Designing a minibinder against a Micromonospora STAS domain-containing protein

This site on a STAS domain-containing protein from Micromonospora posed a mixed chemical problem: a binder had to cover a largely helical patch of leucine, isoleucine, alanine and glycine while accommodating the aspartates and arginines around it.

Target sequence: MATPVLPARYTLPLVEVRVTELDLAGLPEVGAVFDRLLALRPAQVVLDLSDCQHLDAAAIGLLLDVHRRLTRADAALTVRDPSPRVRRILHITRLDQVLPIVSEEGPAA

Starting binder, 76 residues: NLMPLGLQIYYNVWLFRVLESQGIENIPELRKEYKKMRKIMKRLAEIVKKGEPPTEEDKRQFKELKKFVDKYLELA

The binder met the site mainly through its first and third helices. All structures and changes in binding came from computation, not experiment. Each step was made on the best design so far. Target residues are identified as such below, and all others belong to the binder.

1. Tyr10→Glu + Gln22→Asp ranked higher than the starting design, and both were kept. In the first helix, position 10 made no stable contact before or after. Gln22 had only grazed target Ile92 and Arg94, whereas Asp22 settled against that isoleucine. Added negative charge may have suited the site's arginines, though neither substitution was tested alone.

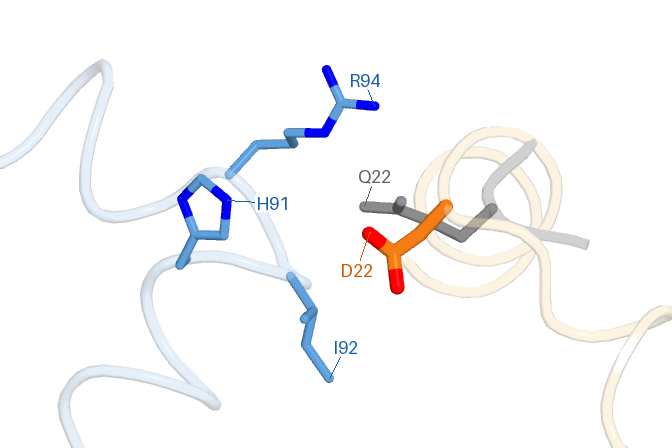
Gln22→Asp, with the old side chain in gray, the new one in orange, and target His91, Ile92 and Arg94 in blue. Dashes in these pictures mark polar contacts in a single prediction; a bond that most other predictions lack is treated as absent in the text.

2. Asp70→Ala + Leu73→Phe underperformed badly in silico. In the third helix, Asp70 had hydrogen-bonded to the backbone of target Ala57, while Leu73 had rested on target Asp56 and bonded through its backbone to target Arg85. The variant could not be placed reliably, but alanine's lack of a polar side chain or phenylalanine's bulk could have been responsible.

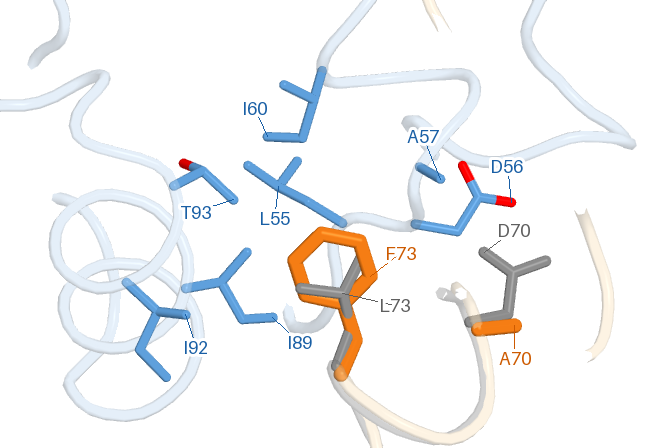
Asp70→Ala + Leu73→Phe near target Asp56, Ala57, Ile60 and Ile89.

3. Asn12→Trp + Asp22→Phe ranked far lower. Asn12, in the first helix, had brushed target Ala57, and Asp22 had lain against target Ile92. No dependable complex emerged, perhaps because the aromatic rings needed more room than this face offered.

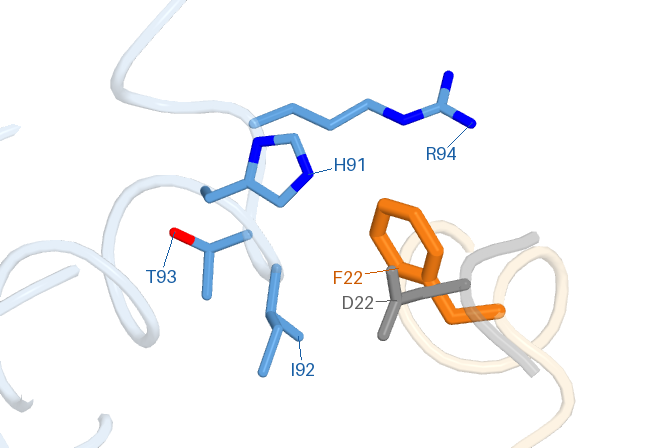
Asp22→Phe beside target His91, Ile92, Thr93 and Arg94.

4. Asp22→Asn + Tyr72→Ser was predicted to bind much more weakly. Both original residues had touched target Ile92, from the first and third helices respectively. The new contacts were uncertain, but asparagine removed a charge with little change in size, and serine removed a ring that had covered nonpolar surface.

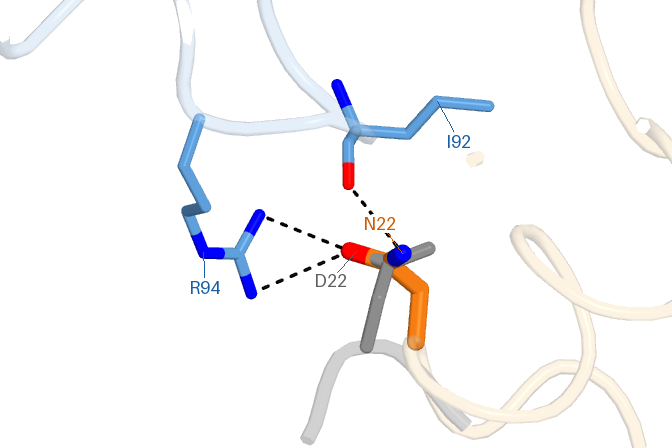
Asp22→Asn with target Ile92 and Arg94.

5. Tyr11→His + Ala76→Lys ranked lower. In the first helix, histidine preserved tyrosine's packing against target Gly61, Leu64 and Asp65, but traded hydrogen bonds with target Asp65 and Arg68 for bonding to the glycine's backbone, possibly for lack of reach. At the C-terminus, Lys76 shifted a backbone hydrogen bond from target Arg85 to target Arg88 and met target Ile92. Tyr72 left that isoleucine, while Trp14 gained contact with target Leu95.

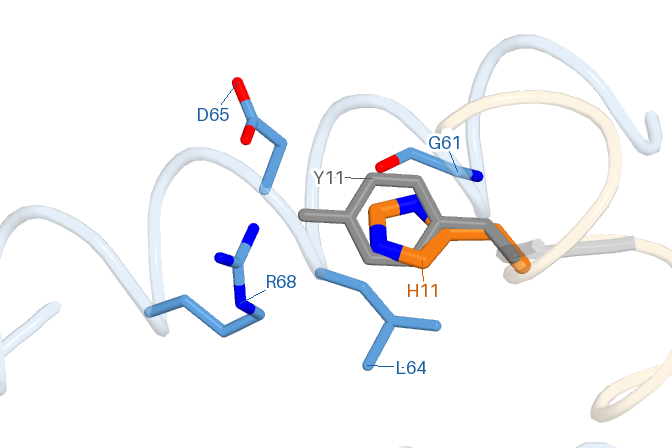
Tyr11→His among target Gly61, Leu64, Asp65 and Arg68.

6. With Tyr11→Phe + Glu74→Asp, the design ranked far lower and had no trustworthy binding geometry. Phenylalanine lacked the hydroxyl that had bonded to target Asp65 and Arg68. Aspartate shortened a third-helix side chain that had leaned on target His54. Either loss could have mattered.

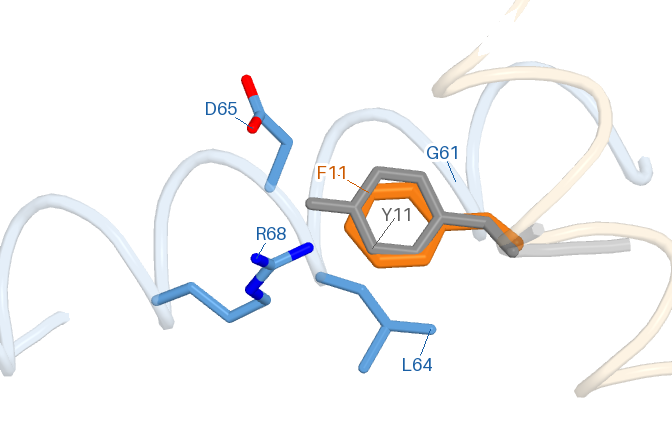
Tyr11→Phe with target Gly61, Leu64, Asp65 and Arg68.

7. Asp70→Leu + Glu74→Ala greatly underperformed in silico. Nonpolar groups replaced the acids that had bonded to the backbone of target Ala57 and touched target His54. This may have loosened the third helix's hold, although the modelled complex was too uncertain to show it.

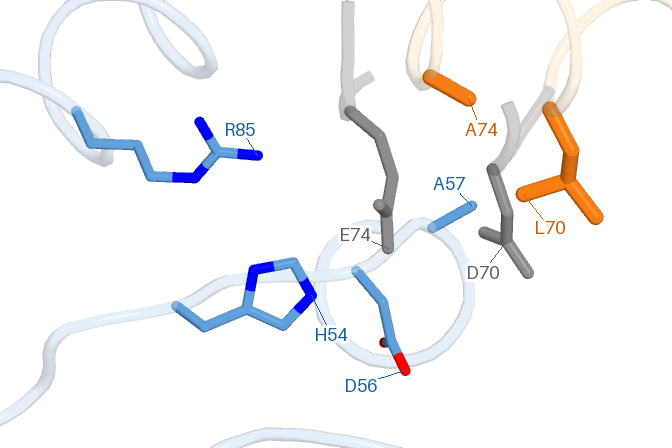
Asp70→Leu + Glu74→Ala near target His54, Asp56, Ala57 and Arg85.

8. Much weaker binding was predicted for Leu19→Phe + Asp22→Arg. Leu19, in the first helix, had covered target Ile92 and Thr93, with Asp22 alongside. The variant found no convincing placement. A positive charge near target Arg94 was a plausible liability, as was the added bulk.

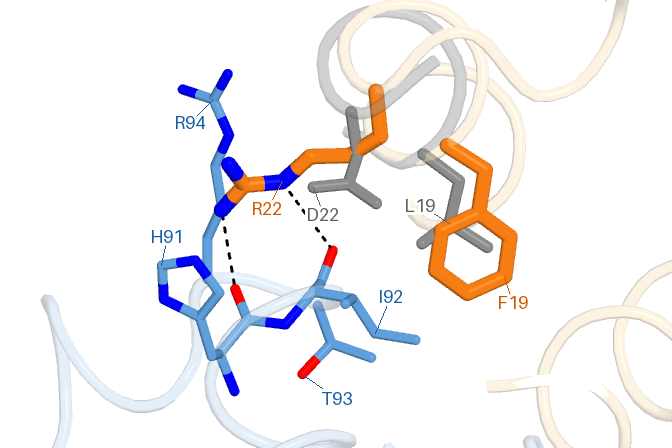
Leu19→Phe + Asp22→Arg beside target His91, Ile92, Thr93 and Arg94.

9. Asn1→Ser + Lys67→Glu outperformed the best design so far in silico and replaced it. The N-terminal Asn1 had no persistent contact at this stage, whereas Ser1 formed a backbone hydrogen bond to target Asp35. Position 67, in the third helix, stayed out of steady contact. The gain could have come from the terminal bond or the more negative overall charge.

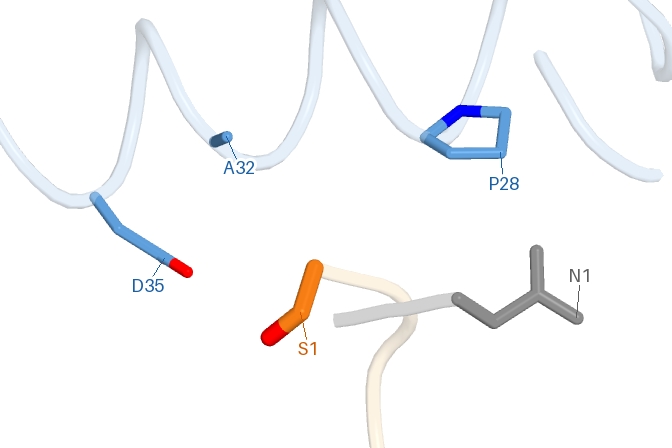
Asn1→Ser near target Pro28, Ala32 and Asp35, with the old binder laid onto the new pose.

10. Met3→Phe + Asp22→Gln ranked far lower. In the N-terminal loop, Phe3 kept methionine's contacts with target Gly61 and Asp65 and added target Leu27 and Leu62. However, Ser1 lost its bond to target Asp35, and Gln22 only skimmed target Ile92 and Arg94. The extra nonpolar contact apparently did not compensate.

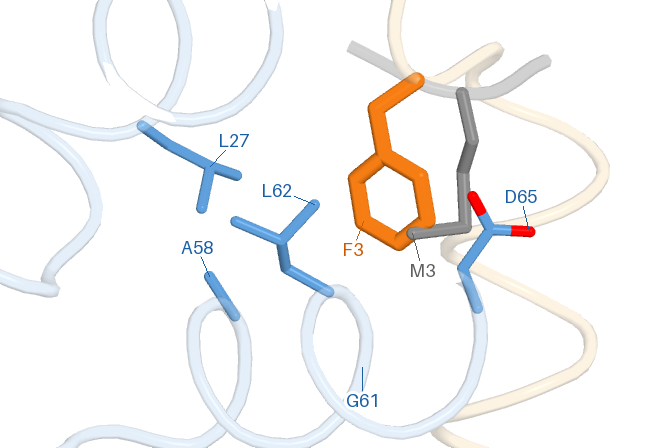
Met3→Phe among target Leu27, Gly61, Leu62 and Asp65.

11. Leu15→Phe + Ala76→Leu was predicted to bind far more weakly. Leu15 had nestled against target Ala57, Ile60 and Thr93 from the first helix, and Ala76's backbone had bonded to target Arg85. Without a reliable structure, crowding at either position remained only a possible explanation.

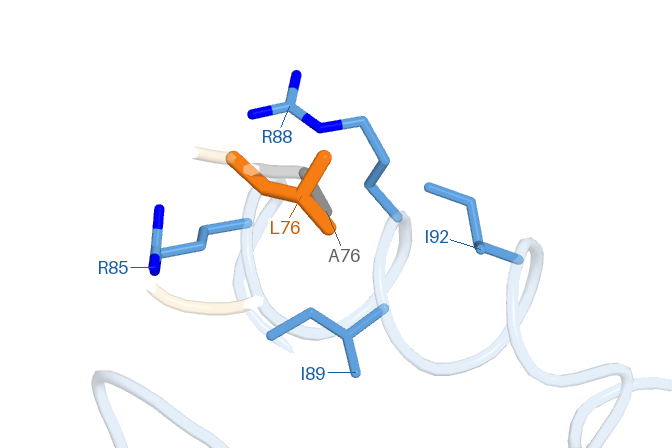
Ala76→Leu near target Arg85, Arg88, Ile89 and Ile92.

12. Leu2→Ser + Glu33→Ser ranked higher and was carried forward. Ser2 gave up leucine's loop contact with target Leu27, and position 33, in the second helix, had no lasting contact in either form. Tyr72's packing against target Ile92 and Glu74's salt bridge to target Arg85 also disappeared. The contacts did not explain the improvement.

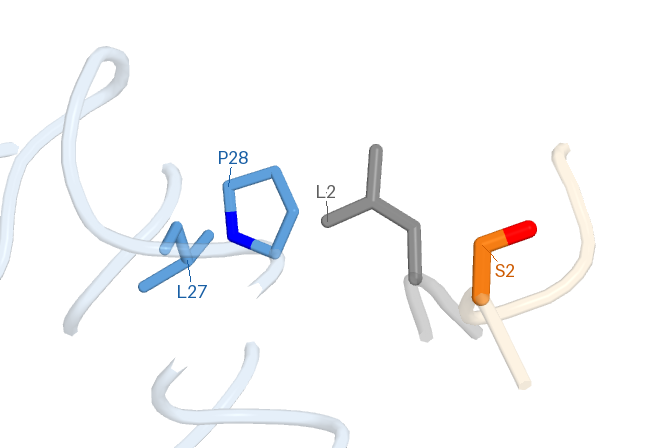
Leu2→Ser beside target Leu27 and Pro28.

13. Tyr11→Phe + Lys66→Leu underperformed by a wide margin in silico. Phe11 still lay across target Gly61, Leu64 and Asp65, but lost the hydrogen bond to that aspartate and all contact with target Arg68. Position 66 in the third helix, previously unengaged, now grazed target Ala57 and Ala58. Together with step 6, this pointed to the tyrosine hydroxyl, without isolating it.

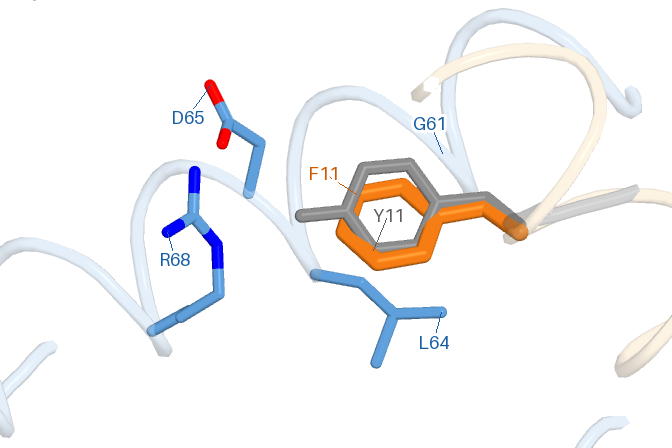
Tyr11→Phe facing target Gly61, Leu64, Asp65 and Arg68.

14. After Val18→Ile + Ile24→Ala, the design ranked far lower. Ile18, in the first helix, retained valine's contacts with target Thr93 and Arg94, and loop position 24 remained unengaged. Yet Leu19 and Asp22 both lost target Ile92, suggesting that added bulk or an altered loop had shifted this end of the helix.

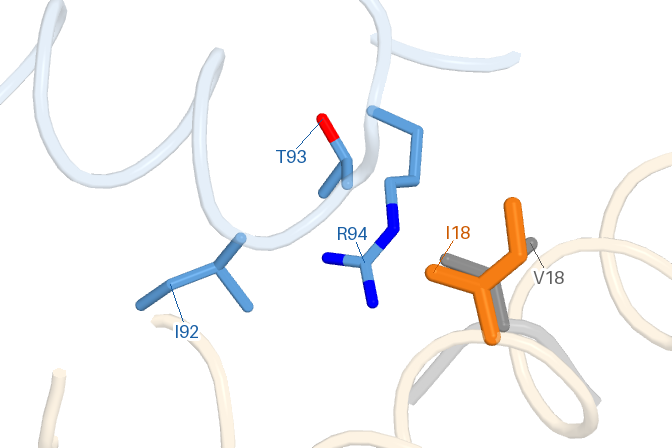
Val18→Ile with target Ile92, Thr93 and Arg94.

15. Weaker binding was predicted for Trp14→Tyr + Leu19→Phe. In the first helix, Tyr14 stayed against target Leu64 and added a hydrogen bond to the backbone of target Thr93, while Phe19 kept leucine's partners, target Ile92 and Thr93. Leu73 gained target Ala57 and Ile92, but Val18 lost target Thr93 and Asp22 lost target Ile92. Those losses may have outweighed the gains.

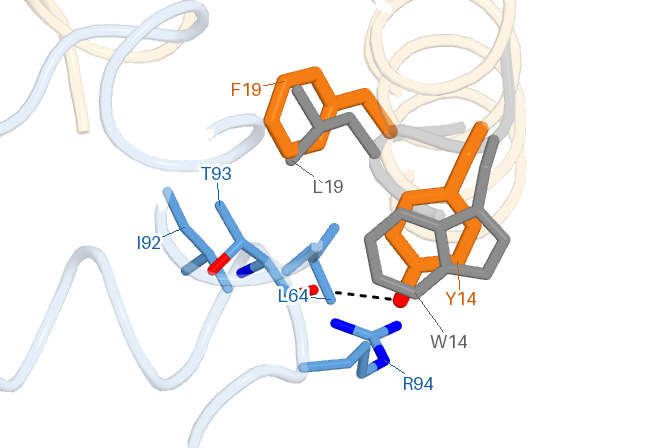
Trp14→Tyr + Leu19→Phe near target Leu64, Ile92, Thr93 and Arg94.

16. Tyr11→Lys + Ala76→Gln ranked much lower. Of tyrosine's packing partners, Lys11 kept only target Gly61, and it brought a probably repulsive charge near target Arg68 in place of the hydrogen bonds. Gln76 exchanged the backbone bond to target Arg85 for contact with target Ile92, which Tyr72 also regained.

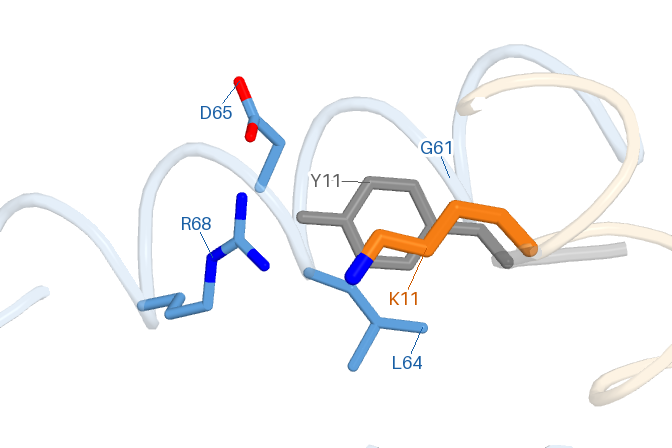
Tyr11→Lys among target Gly61, Leu64, Asp65 and Arg68.

17. Tyr11→Glu + Glu74→Asp underperformed severely in silico, leaving the binder's position unresolved. Glutamate might have complemented target Arg68, but it offered no ring to cover target Gly61 and Leu64 and risked repelling target Asp65. The shorter Asp74 may also have fallen short of target His54.

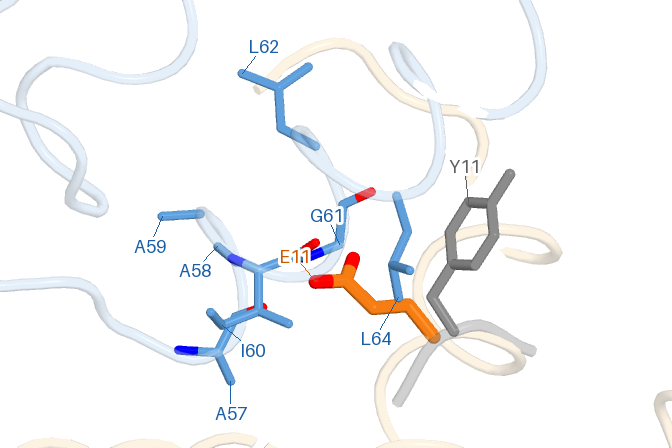
Tyr11→Glu near target Ala57, Ile60, Gly61 and Leu64, with the variant laid onto the earlier design's pose.

18. For Leu15→Tyr + Ala76→Tyr, far weaker binding was predicted, and no credible complex resulted. As in step 11, a ring replaced the leucine seated against target Ala57, Ile60 and Thr93, and the residue beside target Arg85 grew. A size limit at either position would fit both results.

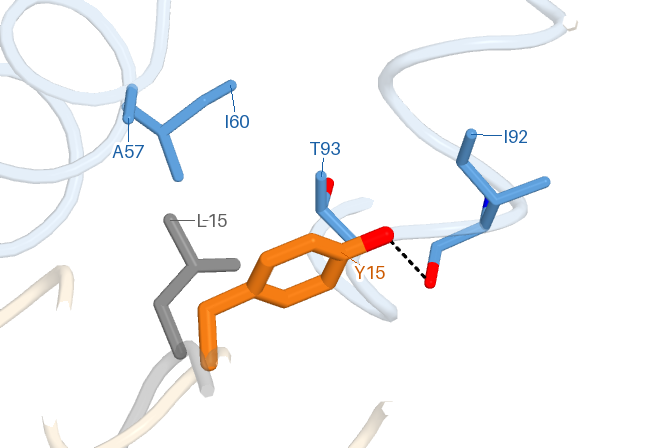
Leu15→Tyr with target Ala57, Ile60, Ile92 and Thr93.

19. Asp70→Leu + Glu74→Ser ranked far lower, and its contacts could not be established. Leucine could not reproduce Asp70's hydrogen bond to the backbone of target Ala57. Serine, though polar, was perhaps too short to replace Glu74 against target His54.

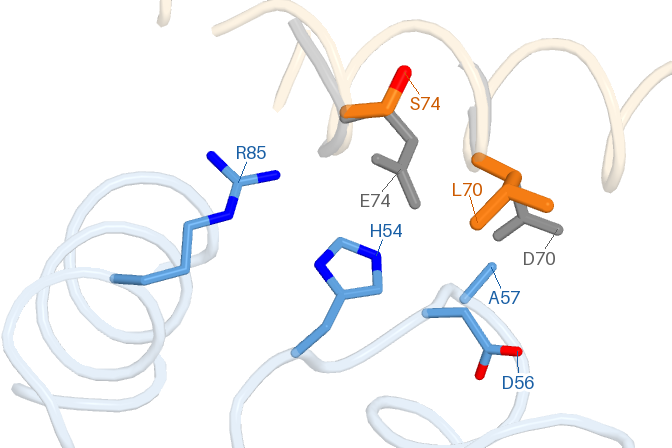
Asp70→Leu + Glu74→Ser near target His54, Asp56, Ala57 and Arg85, with the variant laid onto the earlier design's pose.

The best design overall came from step 12 and ranked far higher than the start, with a confidently predicted interface. It carried Asn1→Ser + Leu2→Ser + Tyr10→Glu + Gln22→Asp + Glu33→Ser + Lys67→Glu.

Final sequence: SSMPLGLQIEYNVWLFRVLESDGIENIPELRKSYKKMRKIMKRLAEIVKKGEPPTEEDKRQFKELKEFVDKYLELA

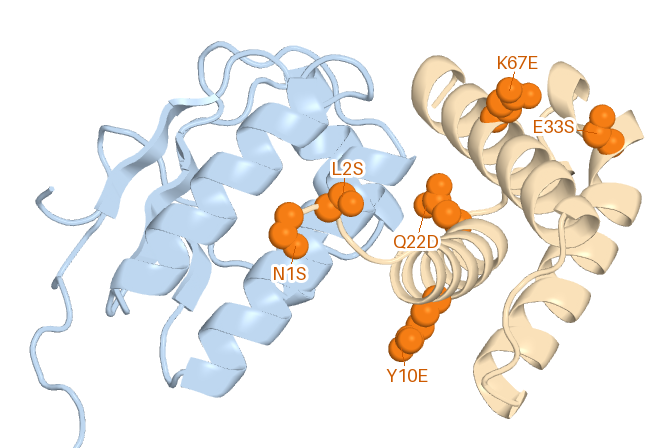
The final complex, with the target in pale blue, the binder in pale orange, and side chains that differ from the start as orange spheres.

The predictions favored a first helix with a nonpolar face flanked by acids. Tyr11 supplied both a ring and hydrogen bonds to target Asp65 and Arg68. Trp14 covered target Leu64, while the aliphatic Leu15, Val18 and Leu19 spanned target Ala57, Ile60, Ile92 and Thr93. In the final model, Glu10 and Asp22 formed salt bridges with target Arg68 and Arg94 respectively.

Along the third helix, the predictions favored keeping Val69 and Asp70 at target Ala57, despite the like charge of target Asp56 nearby, and Glu74 against target His54. The backbones of Leu73, Glu74 and the small Ala76 engaged target Arg85.

Because substitutions came in pairs, individual preferences remained inferences. With that caution, the predictions argued against replacing Tyr11, removing the acids at 22, 70 and 74, or enlarging positions 15, 18, 19, 73 and 76.